# Reading a minibinder interface on an AbrB-family protein

A phenylalanine sits on one strand of this binding site, offering its aromatic ring amid leucines and isoleucines. It belongs to the target, an AbrB/MazE/SpoVT family DNA-binding domain-containing protein from Virgibacillus.

Target sequence: MLRSTGVTRNVDDLGRIVIPKEIRRTMGIENRDPVEFLLEDNFIAIRKYSPDKECAITGKVSEDNFRVGNIWLSDEGAEILKQQMESRSENK

Starting 76-residue minibinder: GSKLRFQFFEDENYNELVLKAFVDGQPADLEYRMLSVLEGRATVEITDKKTGEVWVVMIAALSPEELEAEEAAENQ

Folding the sequences together gives this model.
């Protein structure tokens, strides 16, 4: 579900538009982070780019990896995370 | 010409940012073409399907300071 941020920007005199800093912070985009630009029929989408789909837990790169939030996970990474979460809940 | 502005939308998990364009304050039916993609920025050609008007827009995820620094280097 998409939410309006309440933010608009005009294209400036040089034909540019900059993603507002608050939005960049919320998305976790830092300077020089790669981002993915996607063109749709009537809008432009921007996502934090991970072209190799590298698992945030194991470092594994695989076509079978999947995205959760801002990160990629391998099946192995997801299982590690699942077991750590279960262990944490048991220990409180 | 017409004034082009963008409204920013976020998904609830903050994984995706959507830019929707307005022409002269009204929603518009636009066609987009990717001209280039560089680190942290893209240049897009935008065509108004109704009027045929065309813009070339650079969309940047850089901080304002970095963008100004790159412009200053180009002017040297």

That residue is target Phe37, and around it the binder's strands pair with the target's. Every structure and outcome here is computed, with nothing measured in a laboratory. Each candidate mutates the best binder so far, called the reference, and is compared with it.

## Arg5Tyr, Glu12His, Glu16Asp

Binder Arg5 hydrogen-bonds to target Asn10, Glu12 pairs with target Met1, and Glu16 touches target Ala45 and Arg47. What follows from mutating these charged residues?

Prediction: Computed binding holds steady, and the start remains the reference. Tyr5 touches target Thr8 and Asn10, His12 meets target Arg3, and Asp16 forms a salt bridge with target Arg47. Gains may simply balance losses.

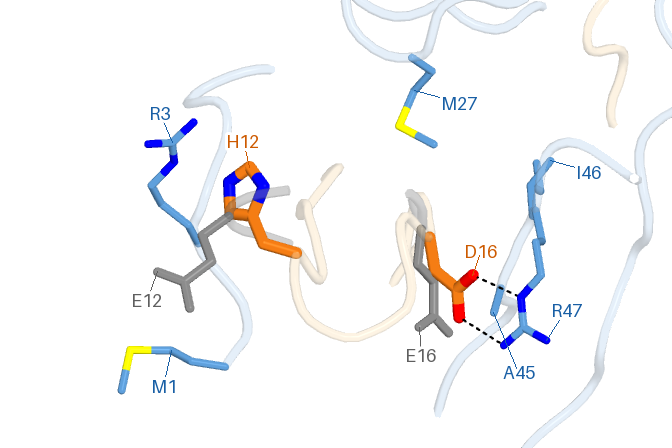
Glu16Asp and Glu12His near target Arg3 and Arg47, with old side chains gray, new ones orange and target residues blue. Throughout, dashed lines are the polar contacts of just the one model drawn; the text goes by what most predictions agree on, which may be fewer bonds.

## Phe9Tyr, Glu12Met, Leu17Gln

Binder Phe9 lies against target Arg3 and Ser4, Glu12 pairs with target Met1, and Leu17 nestles among target Ile19, Ile23, Met27 and Ile46. How do these replacements fare?

Prediction: Computed binding goes down sharply, and no reliable complex emerges. A polar amide in Leu17's oily pocket is the likeliest cause, though it is not tested alone.

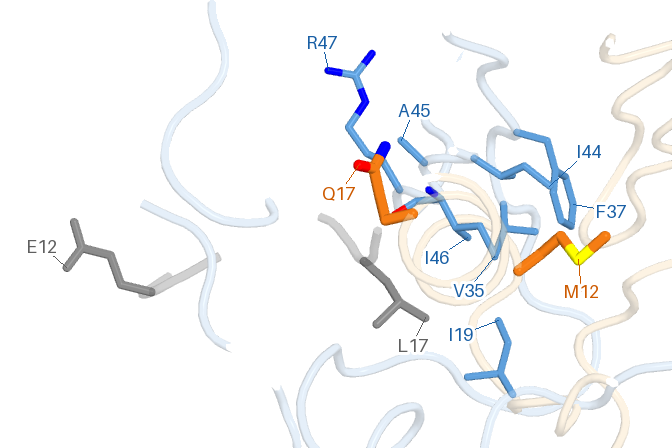
Leu17Gln and Glu12Met overlaid on the reference pose, with target Ile19 and Ile46.

## Tyr14Asp, Ala42Gly, Leu62Ile

Binder Tyr14 touches target Thr26, Ala42 rests on target Phe37, and Leu62 grazes target Val18 and Arg24. Do these contacts matter?

Prediction: Little changes in computed binding. Asp14 has no stable partner, Gly42 only brushes Phe37, and Ile62 meets target Asn31. The old contacts seem dispensable, but the reference stays.

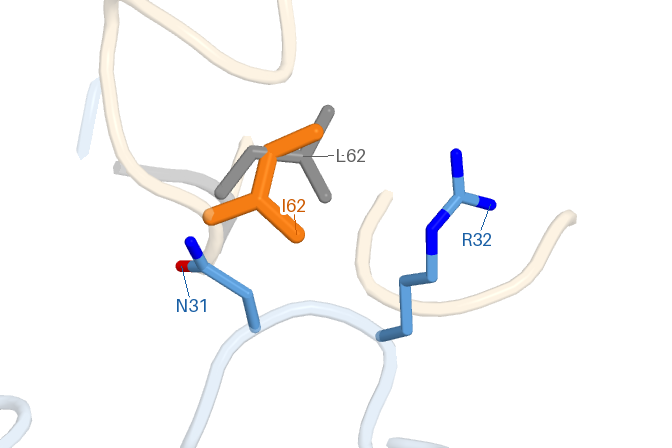
Leu62Ile beside target Asn31 and Arg32.

## Phe8Ser, Glu10His, Asn15Ser

On the binder's first strand, Phe8 contacts a target patch including Val7, Ile17, Pro20 and Ile23. Glu10 touches target Thr5, and Asn15 target Asn70. What do two serines and a histidine do here?

Prediction: They are predicted to diminish binding. Ser8 keeps the backbone pairing and adds hydrogen bonds to target Thr5 and Val7, while His10 reaches target Met27 and Ser15 target Gly69. Polar bonds probably cannot replace a buried ring.

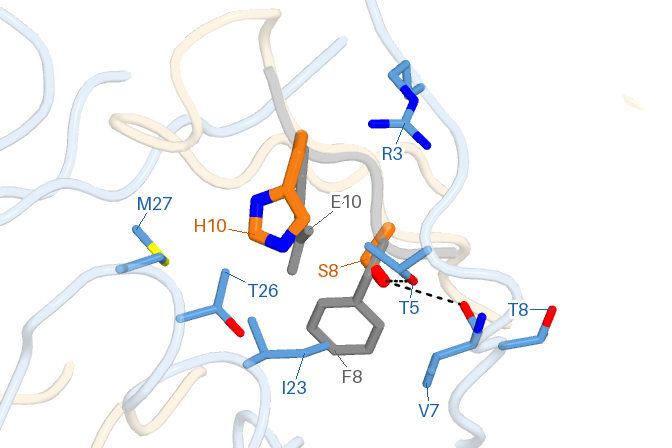
Phe8Ser and Glu10His with target Thr5, Val7, Ile23 and Met27.

## Val18Ile, Lys20Asn, Asp29Asn

Binder Val18 sits against target Leu2 and Phe43, while Lys20 and Asp29 skim target Phe43 and Asn42. What comes of an extra carbon and two neutral amides?

Prediction: Computed binding is about level, so nothing carries forward. Ile18 adds target Ala45, apparently to little effect, and both asparagines remain peripheral.

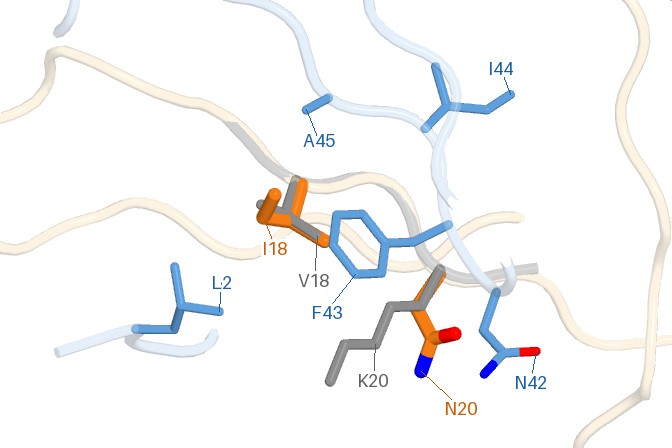
Val18Ile and Lys20Asn with target Leu2, Phe43 and Ala45.

## Phe9Met, Leu17Ser, Glu39Asp

Binder Phe9 covers target Arg3 and Ser4, Leu17 fills the pocket by target Ile23, and Glu39 hardly reaches target Arg32. What if all three shrink?

Prediction: Computed binding falls steeply, leaving no dependable placement for the binder. Serine is plausibly too small and polar to stand in for Leu17.

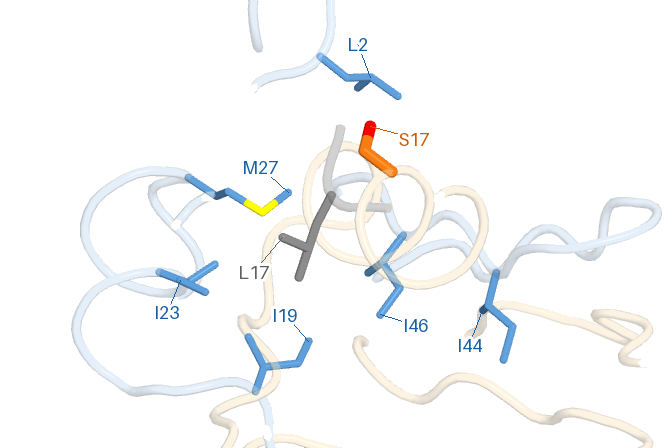
Leu17Ser superimposed on the reference pose, with target Ile19, Ile23, Met27 and Ile46.

## Leu4Gln, Leu30Phe, Ile59Leu

Binder Leu4 lies on target Val11, Leu30 brushes target Asp41 and Asn42, and Ile59 fits against target Ile17, Phe37 and Ile44. How does the interface respond?

Prediction: The candidate is predicted to diminish binding greatly, and its docking is uncertain. Polarity at position 4 or altered branching at 59 could be responsible, but there are no trustworthy contacts to settle it.

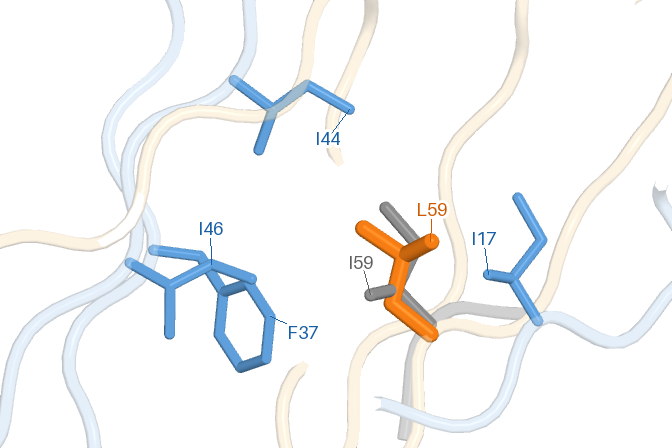
Ile59Leu among target Ile17, Phe37, Ile44 and Ile46.

## Leu4Phe, Leu17Gln, Val18Ala

Binder Leu4 touches target Val11, Leu17 meets the target helix at Ile23 and Met27, and Val18 contacts target Leu2 and Phe43. Where does this combination lead?

Prediction: Computed binding goes far down, with no convincing bound arrangement. Suspicion again falls on a polar residue at 17, perhaps compounded by trimming its neighbor.

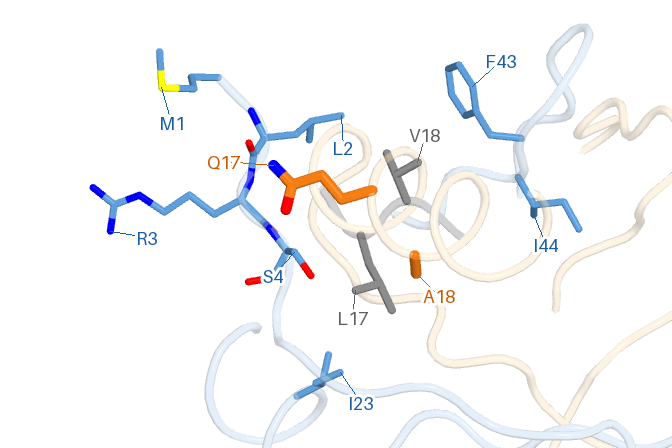
Leu17Gln and Val18Ala placed on the reference pose, with target Leu2, Ile23 and Phe43.

## Glu10Tyr, Val18Ile, Ala28Leu

Binder Glu10 touches target Thr5, Val18 meets target Leu2 and Phe43, and Ala28 grazes target Asn42. What does added bulk bring?

Prediction: Computed binding scarcely moves, and the reference stands. Tyr10 reaches target Thr26 and Met27, Ile18 adds target Ala45, and Leu28 finds no lasting partner. Losses elsewhere, including binder Tyr14's contact with Thr26, may offset the additions.

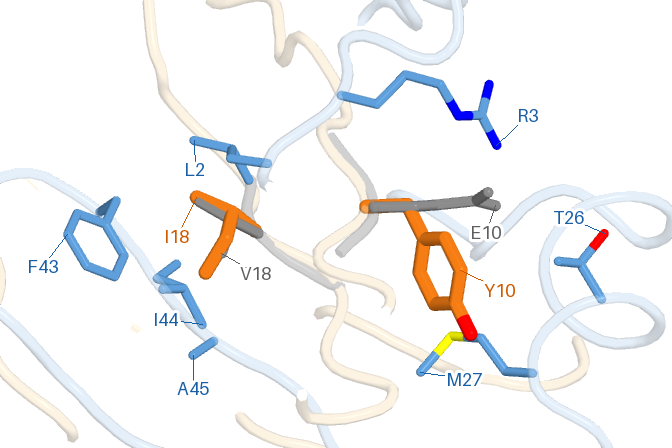
Glu10Tyr and Val18Ile with target Thr26, Met27 and Ala45.

## Tyr32Phe, Ala60Thr, Leu62Ala

Binder Tyr32 lies along target Leu39 and Asp41 through Ile44, Ala60 pairs with the backbone of target Ile17 and Ile19, and Leu62 skims target Val18. Do these mutations shift the balance?

Prediction: Computed binding stays much the same, and none is kept. Phe32 retains its partners except Asp41, suggesting the hydroxyl is optional. Thr60 keeps its pairing and adds target Val18, while Ala62 stays marginal.

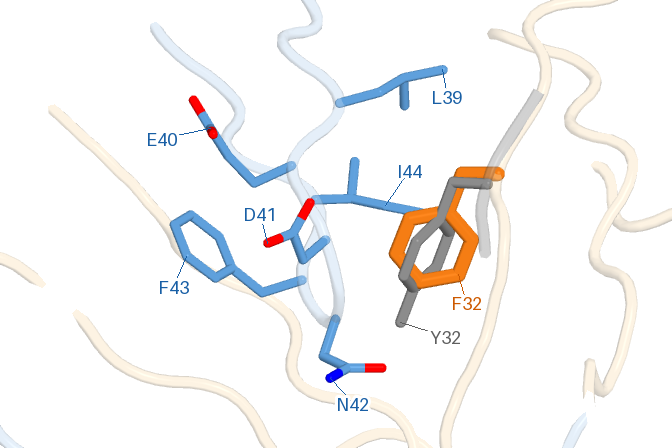
Tyr32Phe alongside target Leu39, Phe43 and Ile44.

## Arg5Ser, Gly40Lys, Met58Val

Binder Arg5 bonds to target Asn10, loop residue Gly40 hovers near target Asp33, Val35 and Phe37, and Met58 leans on target Arg16. What happens when they change together?

Prediction: Computed binding goes up, and this candidate becomes the reference. Lys40 hydrogen-bonds to the backbone of target Ile29, Asn31 and Asp33, and binder Glu39 now pairs with target Val35. Ser5 and Val58 still touch the same partners. Lysine's amine suits a loop offering carbonyl oxygens, which may explain the gain, although the three mutations arrive together.

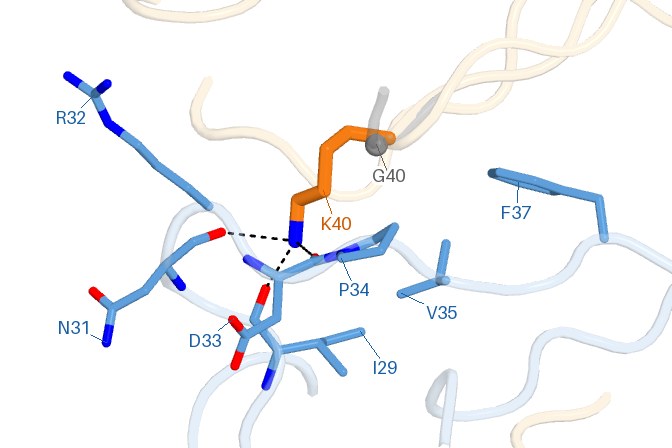
Gly40Lys beside target Ile29, Asn31 and Asp33.

## Phe8Tyr, Glu12Asp, Leu17His

Binder Phe8 and Leu17 both contact target Ile19 and Ile23, while Glu12 now has a salt bridge to target Arg3. How are the replacements received?

Prediction: A large drop in computed binding follows. Asp12 keeps the bridge, but Tyr8 loses Ile23, and His17 no longer rests against target Ile19 or Ile46. Backbone pairing survives at both positions, pointing to polar groups in a hydrophobic patch.

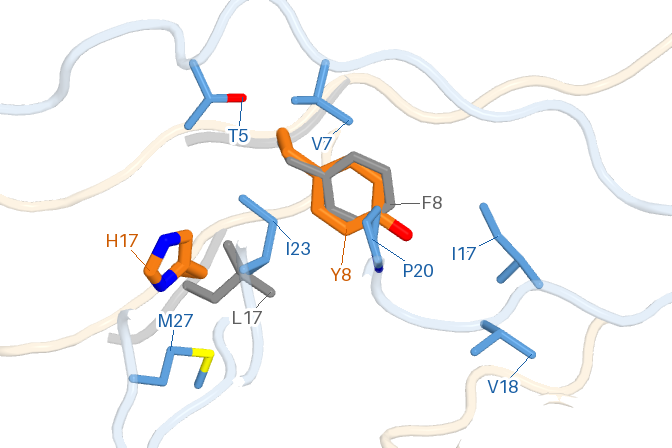
Phe8Tyr and Leu17His with target Val7, Pro20, Ile23 and Met27.

## Leu38Arg, Glu39Pro, Pro64Glu

Binder Leu38 grazes target Phe37, Glu39 touches target Pro34 and pairs with target Val35, and helix residue Pro64 brushes target Val18. What is the effect of this trio?

Prediction: It is predicted to boost binding, and all three mutations join the reference. Pro39 preserves the contacts, Arg38 stays marginal, and Glu64 settles against target Val18. Contacts explain little here; proline may stiffen the loop in its bound shape.

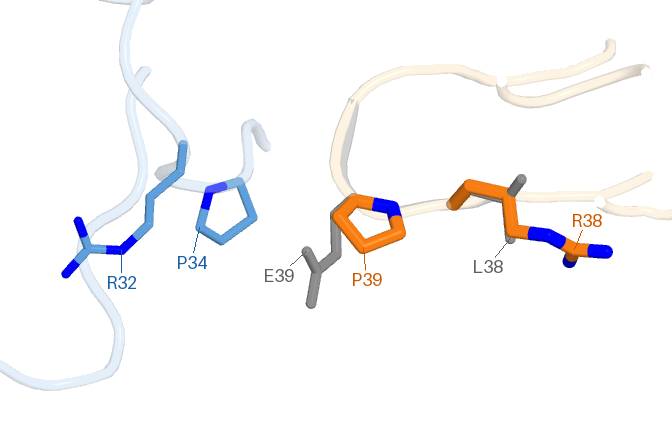
Glu39Pro and Leu38Arg near target Arg32 and Pro34.

## Phe8Asn, Glu12Trp, Glu16Lys

Binder Phe8 occupies the patch around target Ile17, Ile19 and Pro20, Glu12 skims target Met1, and Glu16 touches target Ala45 and Arg47. What if one ring leaves and another arrives?

Prediction: Computed binding goes down heavily. Trp12 engages Met1 and Lys16 forms a salt bridge with target Glu40, but Asn8 gives up Ile17, Ile19 and Pro20. Peripheral gains seemingly cannot repay that loss.

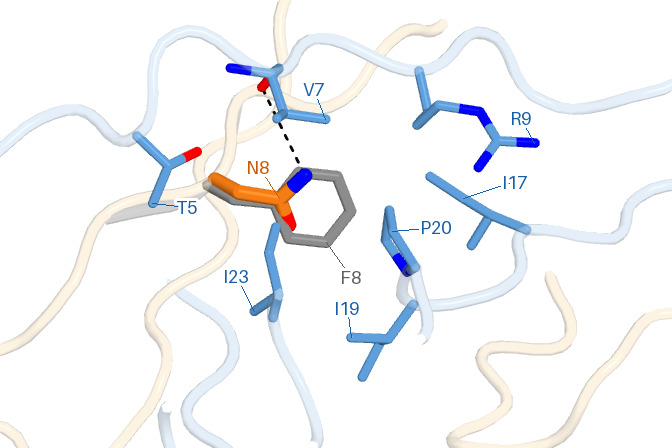
Phe8Asn with target Val7, Ile17, Ile19 and Pro20.

## Tyr32Phe, Met34Arg, Ala60Val

Binder Tyr32 and Met34 share target Leu39, Met34 also covers target Phe37, and Ala60 pairs with target Ile17 and Ile19. Which way does this candidate go?

Prediction: Computed binding drops markedly. Phe32 keeps its contacts and Val60 adds target Val18, but Arg34 leaves Phe37. Since Phe32 and the similarly shaped Thr60 are tolerated in an earlier candidate, a charge on this nonpolar surface is the leading suspect.

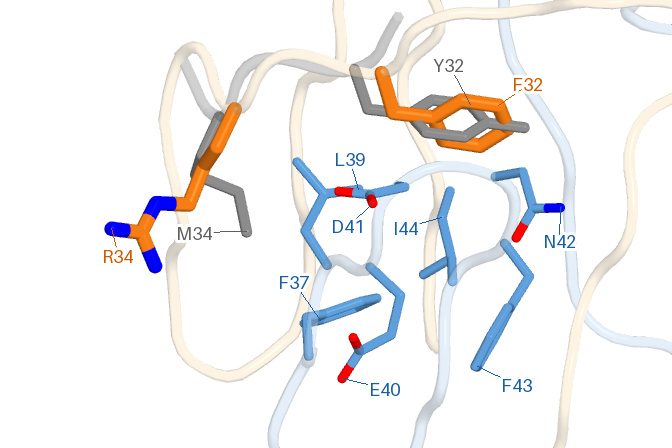
Tyr32Phe and Met34Arg with target Phe37, Leu39 and Ile44.

## Asp11Val, Lys40Gly, Ala60Leu

Binder Asp11 brushes target Met1 and Leu2, Lys40 bonds to the target loop around Asn31, and Ala60 pairs with target Ile17 and Ile19. What should we expect?

Prediction: These mutations are predicted to diminish binding severely. Val11 touches target Leu2 and Leu60 target Arg16 and Val18, but Gly40 loses the loop bonds and binder Pro39 its backbone pairing. This supports a role for Lys40, though bulk at 60 may contribute.

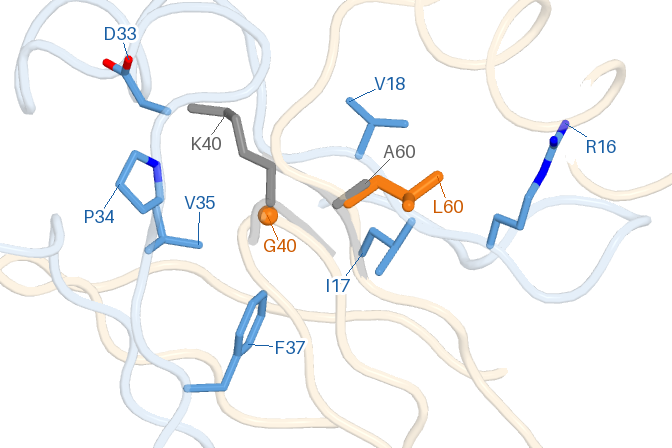
Ala60Leu and Lys40Gly with target Arg16, Val18, Asp33 and Val35.

## Glu12Asn, Ile59Pro, Ala61Val

Binder Glu12 lies loosely by target Met1, Ile59 contacts target Ile17, Phe37 and Ile44, and Ala61 touches target Val35. How does this set perform?

Prediction: Computed binding plunges. Asn12 stays peripheral and Val61 adds target Arg24 and Ile29, but Pro59 loses both isoleucines. Proline is short and lacks a backbone NH, so it probably disturbs the strand as well as the packing.

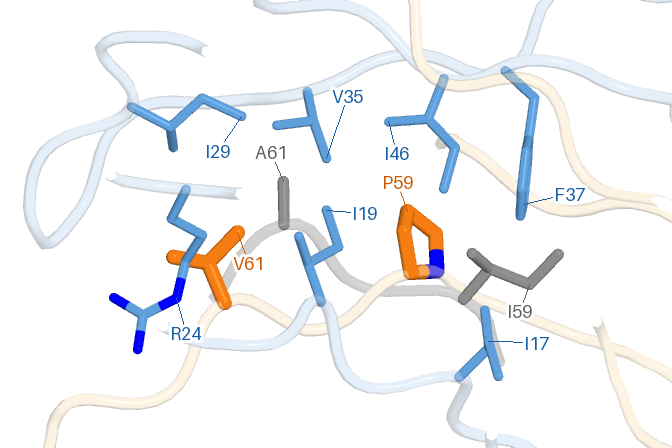
Ile59Pro and Ala61Val with target Ile17, Arg24, Val35 and Phe37.

## Asp29Leu, Arg41Phe, Ser63Ile

Binder Asp29 only grazes target Asn42, Arg41 target Phe37, and Ser63 target Val18 and Arg24. What if these fringe positions turn hydrophobic?

Prediction: Computed binding goes down, and none of the new side chains gains a firm contact. Binder Lys40 loses its bond to target Ile29, and Glu64 leaves target Val18, so the effect may be indirect.

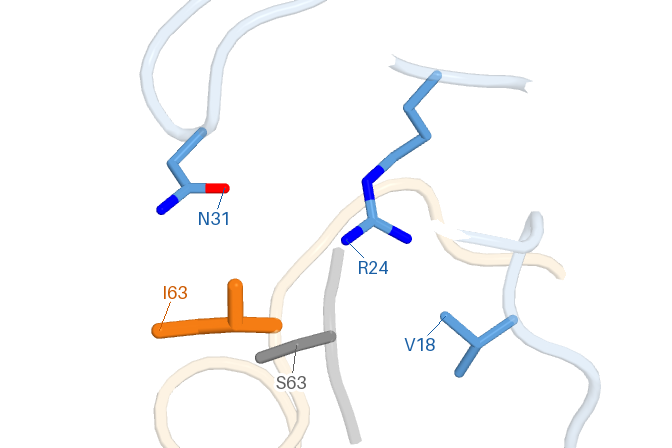
Ser63Ile near target Val18, Arg24 and Asn31.

## Phe8Glu, Ala42Val, Ala60Leu

Binder Phe8 touches target Arg9 as well as its hydrophobic patch, Ala42 rests on target Phe37, and Ala60 pairs with target Ile17 and Ile19. What do an acid and two larger side chains achieve?

Prediction: Computed binding is far lower. Glu8 forms a salt bridge with Arg9 but abandons target Ile17, Ile19, Pro20 and Ile23, and binder Leu4 detaches from target Val11. Val42 keeps Phe37, while Leu60 adds target Arg16 and Val18. Losing the ring is a likely cause, possibly alongside crowding at 60.

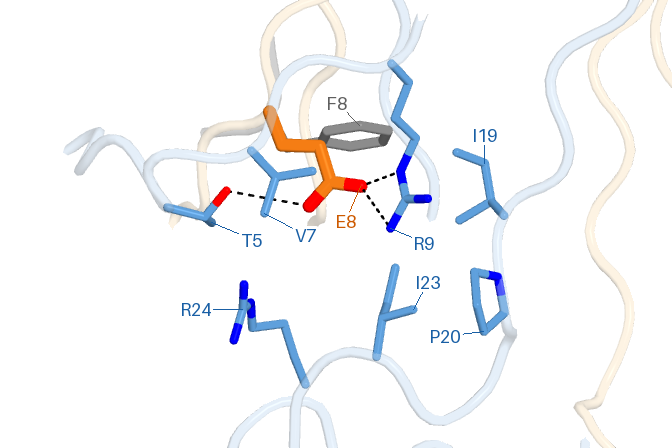
Phe8Glu with target Thr5, Arg9 and Ile23.

## The design and its target

The best design is the Leu38Arg, Glu39Pro, Pro64Glu candidate, which inherits Arg5Ser, Gly40Lys and Met58Val. Its computed binding is far above the start's, and its interface is modelled with confidence.

Final sequence: GSKLSFQFFEDENYNELVLKAFVDGQPADLEYRMLSVRPKRATVEITDKKTGEVWVVVIAALSEEELEAEEAAENQ

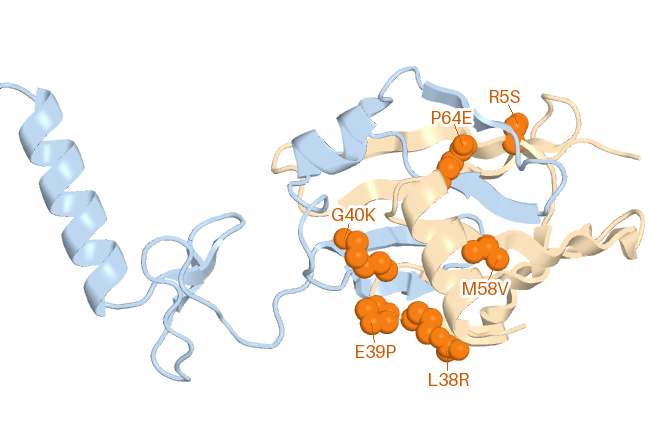
The whole final complex, with the target pale blue, the binder pale orange and side chains that differ from the start as orange spheres.

What, then, does this target want? The predictions favor paired strands supported by well-fitted hydrophobic side chains. On the binder, that means phenylalanine at 8 and leucine at 17 against target Ile19 and Ile23, methionine at 34 and isoleucine at 59 against target Phe37, and an aromatic ring at 32. They also favor Pro39 and Lys40 facing the target loop around Asp33, and a small residue at 60.

Because the mutations come in groups, each assignment remains an inference. Still, the predictions argue against polar or charged replacements at binder positions 8, 17 and 34, reshaping 59, leucine at 60, and hydrophobic additions that find no partner.